How can a small helical protein grip a surface where aromatic rings and prolines lie among charged side chains? Covering nonpolar groups releases water, but covering a charge is costly unless it finds a partner. An MGMT family protein from Propioniciclava poses this problem to an 82-residue minibinder.

Target: MPPEHADAIARVLLAVSVIPAGRVATYGDIGRVAGVGPRQVGAVLRDHDEREQGASVPWWRVLSASGTSPVLDAARPFWDAEGITVDASGRGCRLRAYRADPHQLAADYAAALTAGAAGPDGRGVTLS

Starting binder: MTKEELERVQKELEFEFMKAFNKLYKKIYKLLKKLIEKLGKSEEEKERGKEAQYQFMKGMVAAFAAFMEAFRRFMAELRRMA

The two are predicted to dock like this:
Amino acid sequence: MPPEHADAIARVLLAVSVIPAGRVATYGDIGRVAGVGPRQVGAVLRDHDEREQGASVPWWRVLSASGTSPVLDAARPFWDAEGITVDASGRGCRLRAYRADPHQLAADYAAALTAGAAGPDGRGVTLS
Amino acid sequence: MTKEELERVQKELEFEFMKAFNKLYKKIYKLLKKLIEKLGKSEEEKERGKEAQYQFMKGMVAAFAAFMEAFRRFMAELRRMA
């Protein structure tokens, strides 16, 4: 099976993992990159507490289409470190200021897929 | 070892560091939130606890960021040697 047909959970986690520090993406942005709907993106990230799958990714960088976060209290320390300012509503950030470029996100996702196929999961370089 | 192999090693370790830190962070966040709700005797007291929790969690994230920066600088030096 080609890497681009990987499990939907894995595709979502990889797409989130390539969001740059200081940038955010909407559930829709991740869904478009990973080939799933935004509700499924949300489900994958919420389930990370139970399965720890989302623990490997910068979950604080994923927001609603309105730029709000249901986990803002937990996310704010990471936002502070990354220079993401909470907006006037107190519930999120200005997407126009912080949204990752969708084309760059798709390109970084594709590059990460190729690196994964050649890297520690493939025949490339291993740590052991 | 090539520069490209070192870049892959760096990415692999950054993934493991992020995973470990996020698991710890979320566990601590949930535990402290529960303690504040159990121990707070008023809404004012709970709010003070939430503020203290936020300041502590900021410290955790800042320390992790500094750790990751130090690691990146170390790996950059290794790549110069390759």

All structures and outcomes here are model predictions, not experimental results. Each design adds substitutions to the best design so far and is compared with it.

## Design 1

Q: The binder's Phe15 and Lys19, in helix 1, both rest on target Ser56. What would p.Phe15Asn + p.Lys19Ala do to binding?

A: Probably very little, so neither is kept. Ala19 still meets Ser56, and Asn15 hydrogen-bonds to the backbone of target Arg123, perhaps offsetting the lost ring. The binder shifts, and its Lys30 loses a salt bridge to target Asp49.

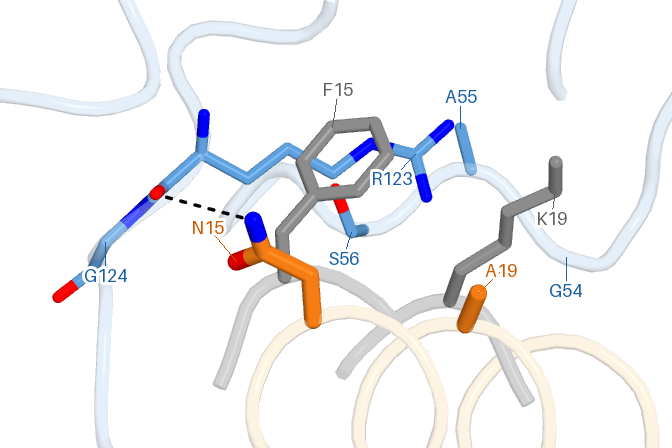
The p.Phe15Asn + p.Lys19Ala substitutions near target Ser56 and Arg123, with old side chains gray, new ones orange and target residues blue. In every panel, a dashed line is a polar contact in that particular model; a bond that most other predictions lack is treated as absent in the text.

## Design 2

Q: Binder Met18 lies against target Ser56 and Trp60. Is binding increased, decreased or unchanged by p.Met18Asn?

A: Essentially unchanged in the prediction, and Met18 stays. Asn18 only grazes target Ser128, suggesting that the flexible methionine contributes little.

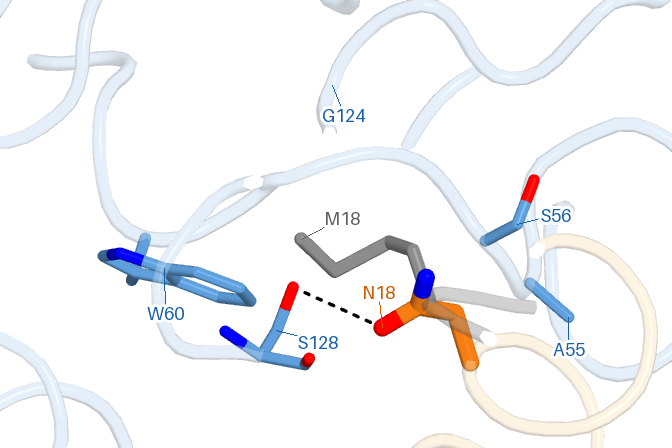
The p.Met18Asn substitution with target Ser56, Trp60 and Ser128.

## Design 3

Q: Binder Phe15 touches target Ser56, while Asn22 hydrogen-bonds to the target backbone at Ala55 and Val57. Is p.Phe15Leu + p.Asn22Lys better, worse or the same?

A: Far worse, by prediction, and it is dropped. The binder shifts, Leu15 meets target Arg123, and Lys22 lies along target Ala55, Ser56, Val57 and Trp60, bonding to the Ser56 backbone. A long, charged chain may fit poorly where a compact amide sat, though Leu15 could share the blame.

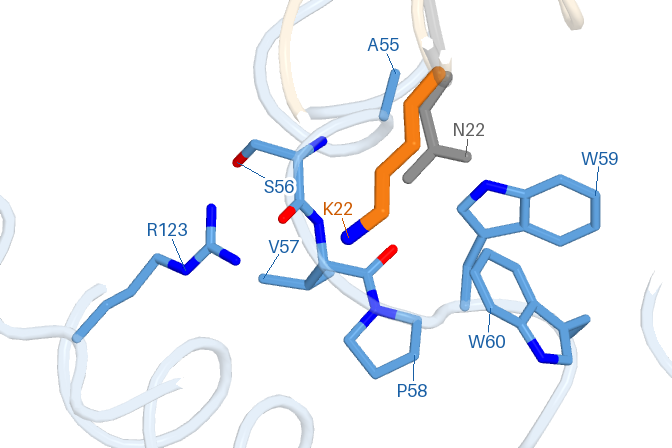
The p.Asn22Lys substitution with target Ala55, Ser56, Val57 and Trp60.

## Design 4

Q: Early in helix 1, binder Glu5 has no lasting contact, and Arg8 touches target Ala118 and Pro120. Is complex formation favored or disfavored by p.Glu5Val + p.Arg8Thr?

A: Neither, according to the model, and both are set aside. Val5 makes no stable contact, while Thr8 brushes target Val125, which binder Glu12 now touches. This end of the helix seems peripheral.

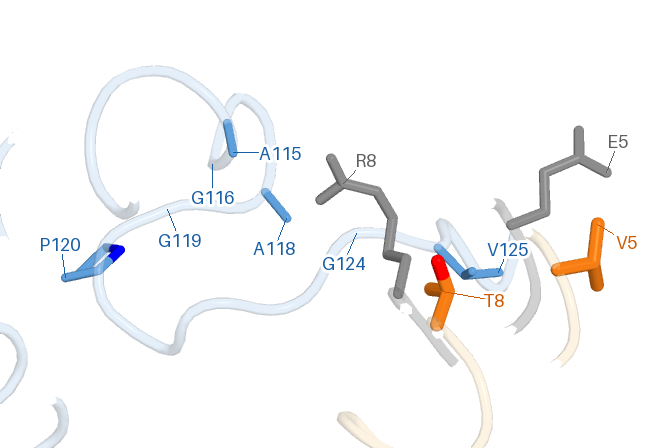
The p.Glu5Val + p.Arg8Thr substitutions with target Ala118, Pro120 and Val125.

## Design 5

Q: Binder Lys26 hydrogen-bonds to target His48 and pairs with Asp49, while Tyr29 rests on target Ala74. True or false: p.Lys26Arg + p.Tyr29Phe binds less well.

A: False; predicted binding improves, and both are carried forward. Arg26 only skims target residues including His48 and Trp59, without the salt bridge. Phe29 covers target Asp73 and Ala74. Shedding the hydroxyl may let the ring settle better, but neither substitution is tested alone.

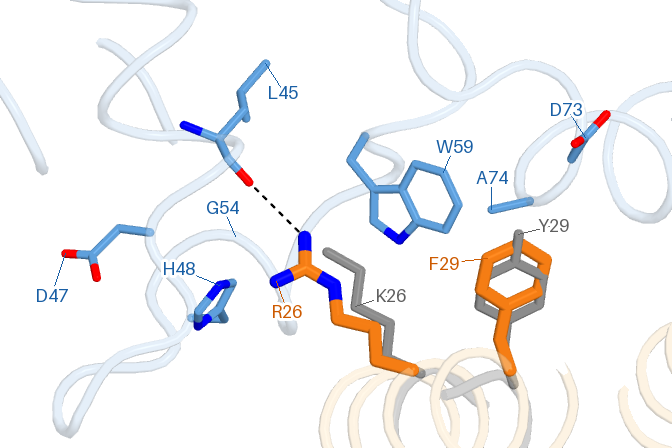
The p.Lys26Arg + p.Tyr29Phe substitutions with target His48, Trp59, Asp73 and Ala74.

## Design 6

Q: Binder Lys23 pairs with target Glu52. Tyr54, in helix 2, covers target Arg76 and Pro77 and hydrogen-bonds to Asp80. Is p.Lys23Arg + p.Tyr54Val an improvement?

A: No, it is a large predicted regression and is discarded. Arg23 preserves the salt bridge, but Val54 reaches only Arg76. Losing tyrosine's ring and hydroxyl is the likelier cause, despite a new salt bridge from binder Glu51 to target Arg76.

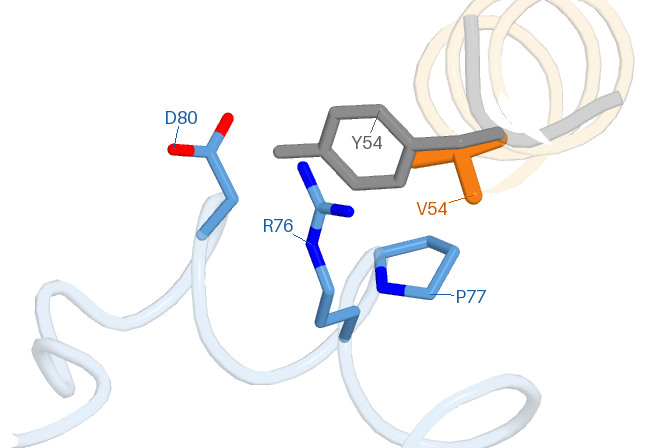
The p.Tyr54Val substitution with target Arg76, Pro77 and Asp80.

## Design 7

Q: Binder Arg8 now just grazes target Pro120, and Tyr54 spans target Arg76, Pro77 and Asp80. Suppose p.Arg8Asn + p.Tyr54Gln were introduced; what would happen?

A: Binding would probably weaken, so neither stays. Asn8 has no lasting contact. In a shifted complex, Gln54 touches Pro77 and bonds to the backbone of target Asp73. An amide apparently cannot replace a ring that also reaches Asp80.

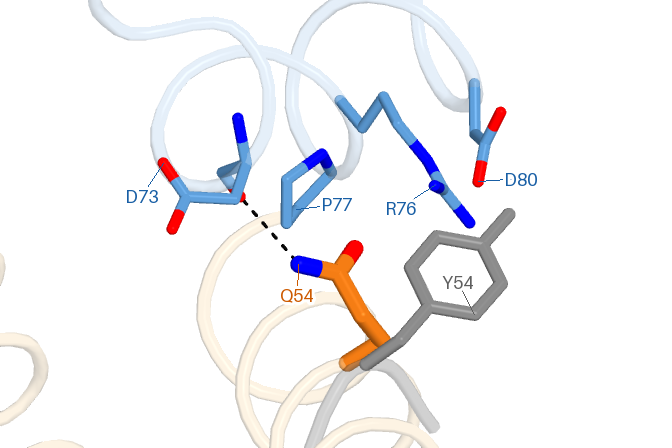
The p.Tyr54Gln substitution with target Asp73, Arg76, Pro77 and Asp80.

## Design 8

Q: Binder Gln53, in helix 2, has no stable target contact. Does p.Gln53Arg increase binding, decrease it or leave it unchanged?

A: Predicted binding is about unchanged, and Gln53 remains. Arg53 forms a salt bridge with target Asp73, but such a pair may gain little over separate, hydrated charges.

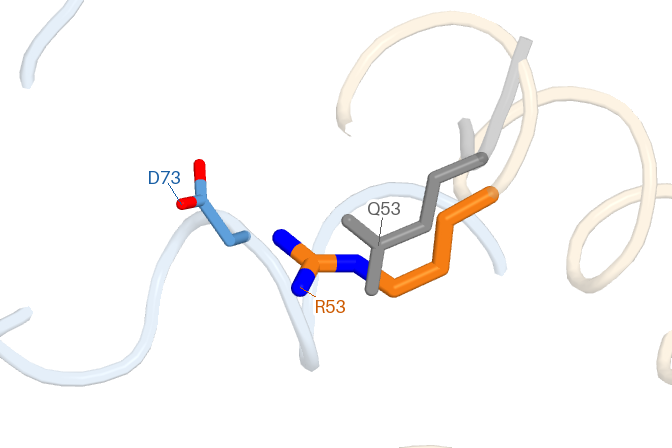
The p.Gln53Arg substitution with target Asp73.

## Design 9

Q: Binder Met18 touches target Trp60, and Arg26 skims the target around His48 and Trp59. Is p.Met18Asn + p.Arg26Lys better, worse or the same?

A: About the same in the model, so neither is adopted. The binder shifts, Asn18 makes only glancing contacts, and Lys26 meets target Trp59 and pairs with Asp49 again. Since restoring lysine shows no clear cost, Phe29 may explain the gain in design 5.

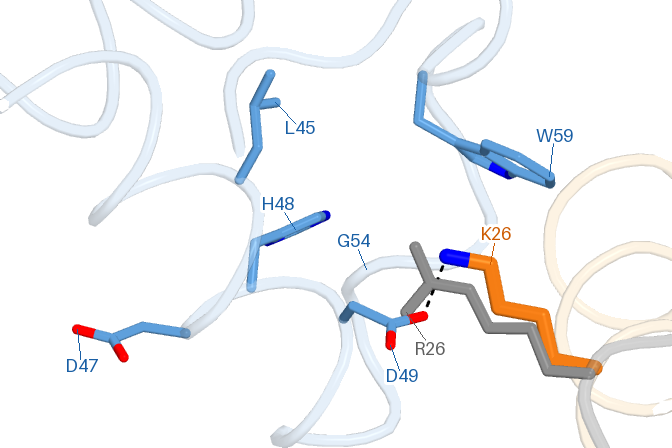
The p.Arg26Lys substitution with target His48, Asp49 and Trp59.

## Design 10

Q: Binder Arg26 sits loosely by target His48 and Trp59, and Phe64, in helix 2, has no lasting contact. Is complex formation favored or disfavored by p.Arg26Leu + p.Phe64His?

A: Favored, the model predicts, and both are kept. Leu26 nestles against His48 and Trp59, whose rings plausibly suit a compact hydrocarbon. Binder Tyr25 gains target Pro77, while Met18 leaves target Trp60. His64 makes no stable contact, but could act indirectly.

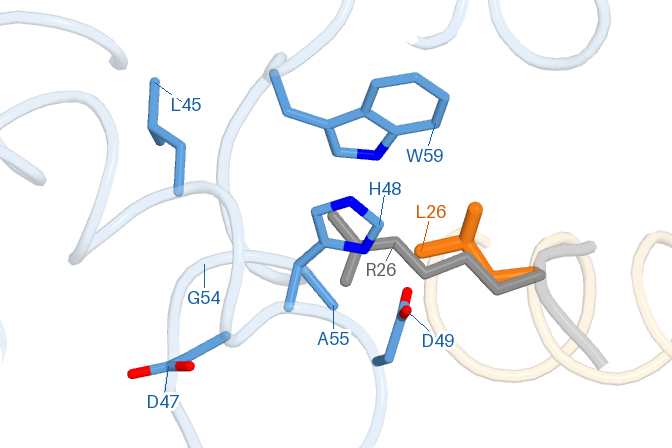
The p.Arg26Leu substitution with target His48 and Trp59.

## Design 11

Q: In helix 2, binder Val61 rests on target Pro77 and Phe78, while Met68 has no lasting contact. True or false: p.Val61Leu + p.Met68Phe binds less well.

A: True; predicted binding falls sharply, and both are dropped. Leu61 keeps the same partners and Phe68 finds none. However, binder Phe21 loses target Phe78, Tyr25 loses Pro77, and Lys33 loses its salt bridge to target Asp73. Extra bulk at either position may displace helix 1.

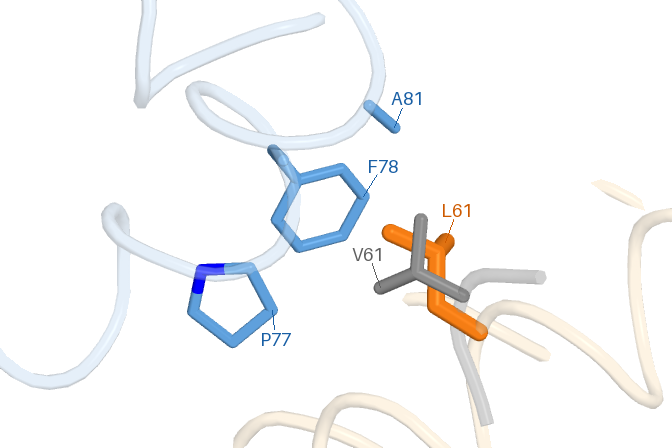
The p.Val61Leu substitution with target Pro77, Phe78 and Ala81.

## Design 12

Q: Binder Met18 now only brushes target Ser56, Val57 and Pro58. Does p.Met18Phe represent an improvement?

A: Yes, a predicted improvement, and it is carried forward. Phe18 presses against those residues and target Trp60, probably filling space that methionine and asparagine leave open. Binder Phe15 gains target Gly124 and Asn22 hydrogen-bonds to target Trp59, though binder Lys33 loses its salt bridge.

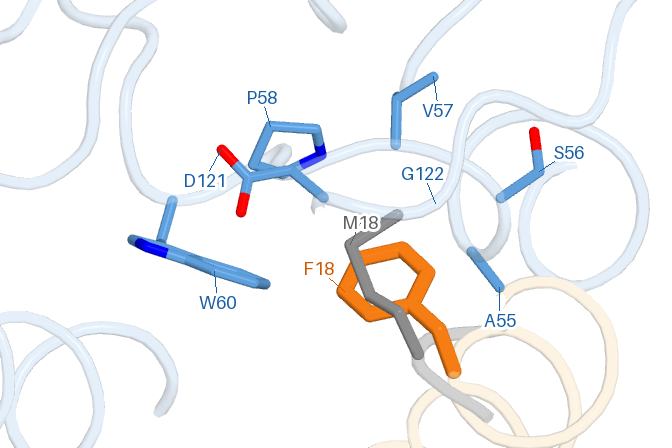
The p.Met18Phe substitution with target Ser56, Val57, Pro58 and Trp60.

## Design 13

Q: Binder Phe15 lies against target Ser56, Arg123 and Gly124. What would happen with p.Phe15Trp?

A: Binding would likely weaken, so Phe15 stays. Trp15 merely grazes Ser56, suggesting that the larger ring fits poorly beside the target loop. A new hydrogen bond from binder Tyr54 to target Arg76 does not compensate.

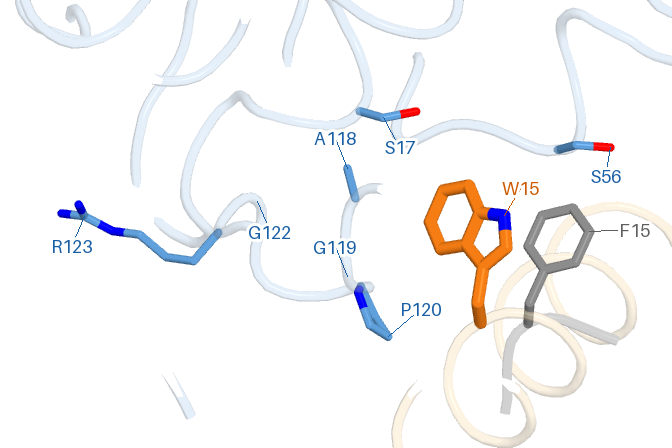
The p.Phe15Trp substitution with target Ser56, Pro120 and Arg123.

## Design 14

Q: Binder Asn22 touches target Ala55 and bonds to Trp59. Tyr25 contacts target Trp59, Pro77 and Phe78 and bonds to the Ala74 backbone. Is binding increased, decreased or unchanged by p.Asn22Gln + p.Tyr25Leu?

A: Greatly decreased in the prediction, and both are discarded. The model cannot place the binder reliably, so new contacts cannot be read. Leucine lacks tyrosine's ring and hydroxyl, and glutamine outreaches asparagine; either could disrupt the interface.

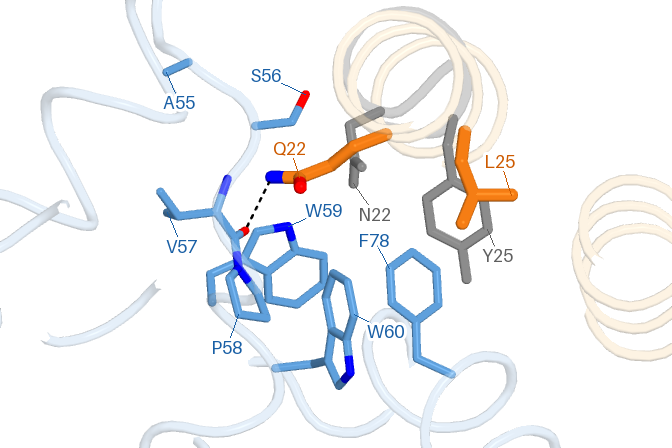
The p.Asn22Gln + p.Tyr25Leu substitutions with target Ala55, Trp59 and Phe78.

## Design 15

Q: Binder Phe18 covers target Ser56, Val57, Pro58 and Trp60, and Leu26 rests on target Trp59. Is p.Phe18Asn + p.Leu26Lys better, worse or the same?

A: Worse, as modelled, so neither is kept. Asn18 only brushes target Ala55, while Lys26 touches Trp59 and pairs with target Asp49. The binder shifts, its Phe15 leaves the target loop, and its Asn22 loses the Trp59 bond. The salt bridge apparently cannot repay the lost packing.

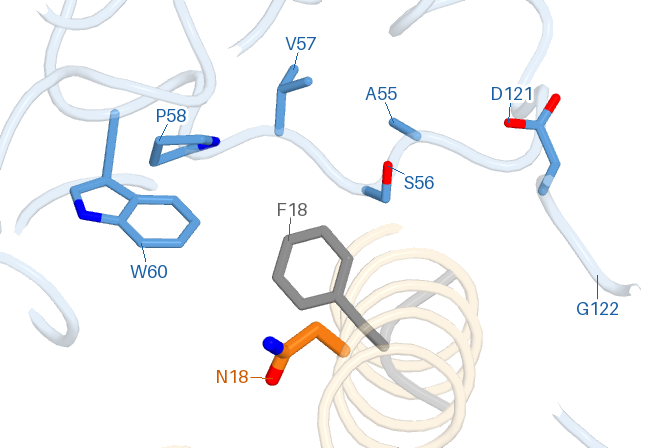
The p.Phe18Asn substitution with target Ala55, Ser56, Pro58 and Trp60.

## Design 16

Q: Binder Phe18 occupies the patch by target Pro58 and Trp60, and Val61 touches target Pro77 and Phe78. Is complex formation favored or disfavored by p.Phe18Met + p.Val61Glu?

A: Strongly disfavored in the prediction, and both are dropped. Met18 makes only light contacts, and Glu61 keeps Phe78 but loses Pro77. Binder Tyr25 also loses Pro77, and Asn22 its Trp59 bond. Reversing design 12 probably costs something, and a carboxylate on a nonpolar patch probably adds to the loss.

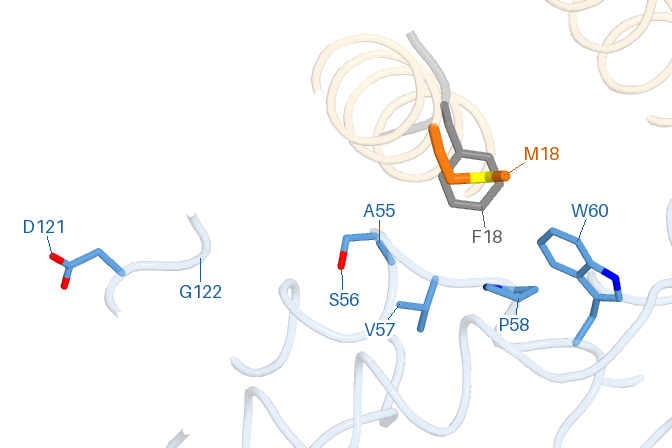
The p.Phe18Met substitution with target Ala55, Ser56, Pro58 and Trp60.

## What the target asks of a binder

The overall best is design 12, which differs from the start by p.Met18Phe + p.Lys26Leu + p.Tyr29Phe + p.Phe64His. Its predicted binding is far better, and its interface is modelled with confidence.

Final binder: MTKEELERVQKELEFEFFKAFNKLYLKIFKLLKKLIEKLGKSEEEKERGKEAQYQFMKGMVAAHAAFMEAFRRFMAELRRMA

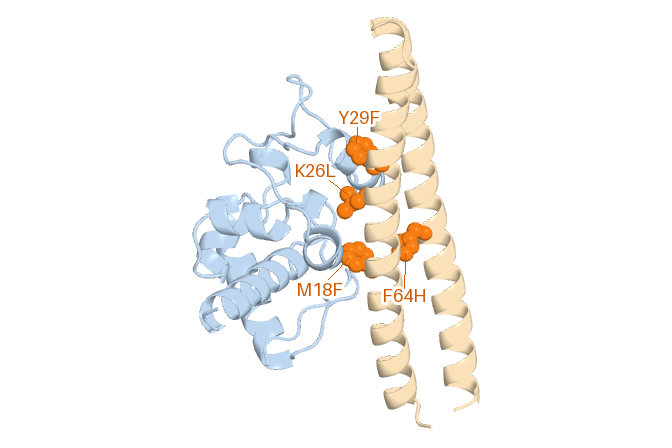
The final complex, with the target pale blue, the binder pale orange and side chains that differ from the start as orange spheres.

The predictions favor close-fitting rings and hydrocarbons along binder helix 1. The clearest case is Phe18 against target Pro58 and Trp60, with Phe15 preferred to tryptophan beside it. Leu26 on target Trp59 and Phe29 on target Ala74 also appear favorable, although each arrives with another substitution.

Paired substitutions suggest keeping the binder's compact Asn22 amide and its Tyr25, which links target Trp59 to Pro77 and Phe78. In helix 2, they favor Tyr54, with its ring on target Pro77 and its hydroxyl at Asp80, and a small, nonpolar Val61 against target Pro77 and Phe78.

The predictions argue against longer side chains at binder position 22, bulk or charge at 61, and losing either of those tyrosines. Salt bridges from binder positions 26 and 53 bring no clear predicted benefit, so a snug fit appears to matter more here than extra charge pairs.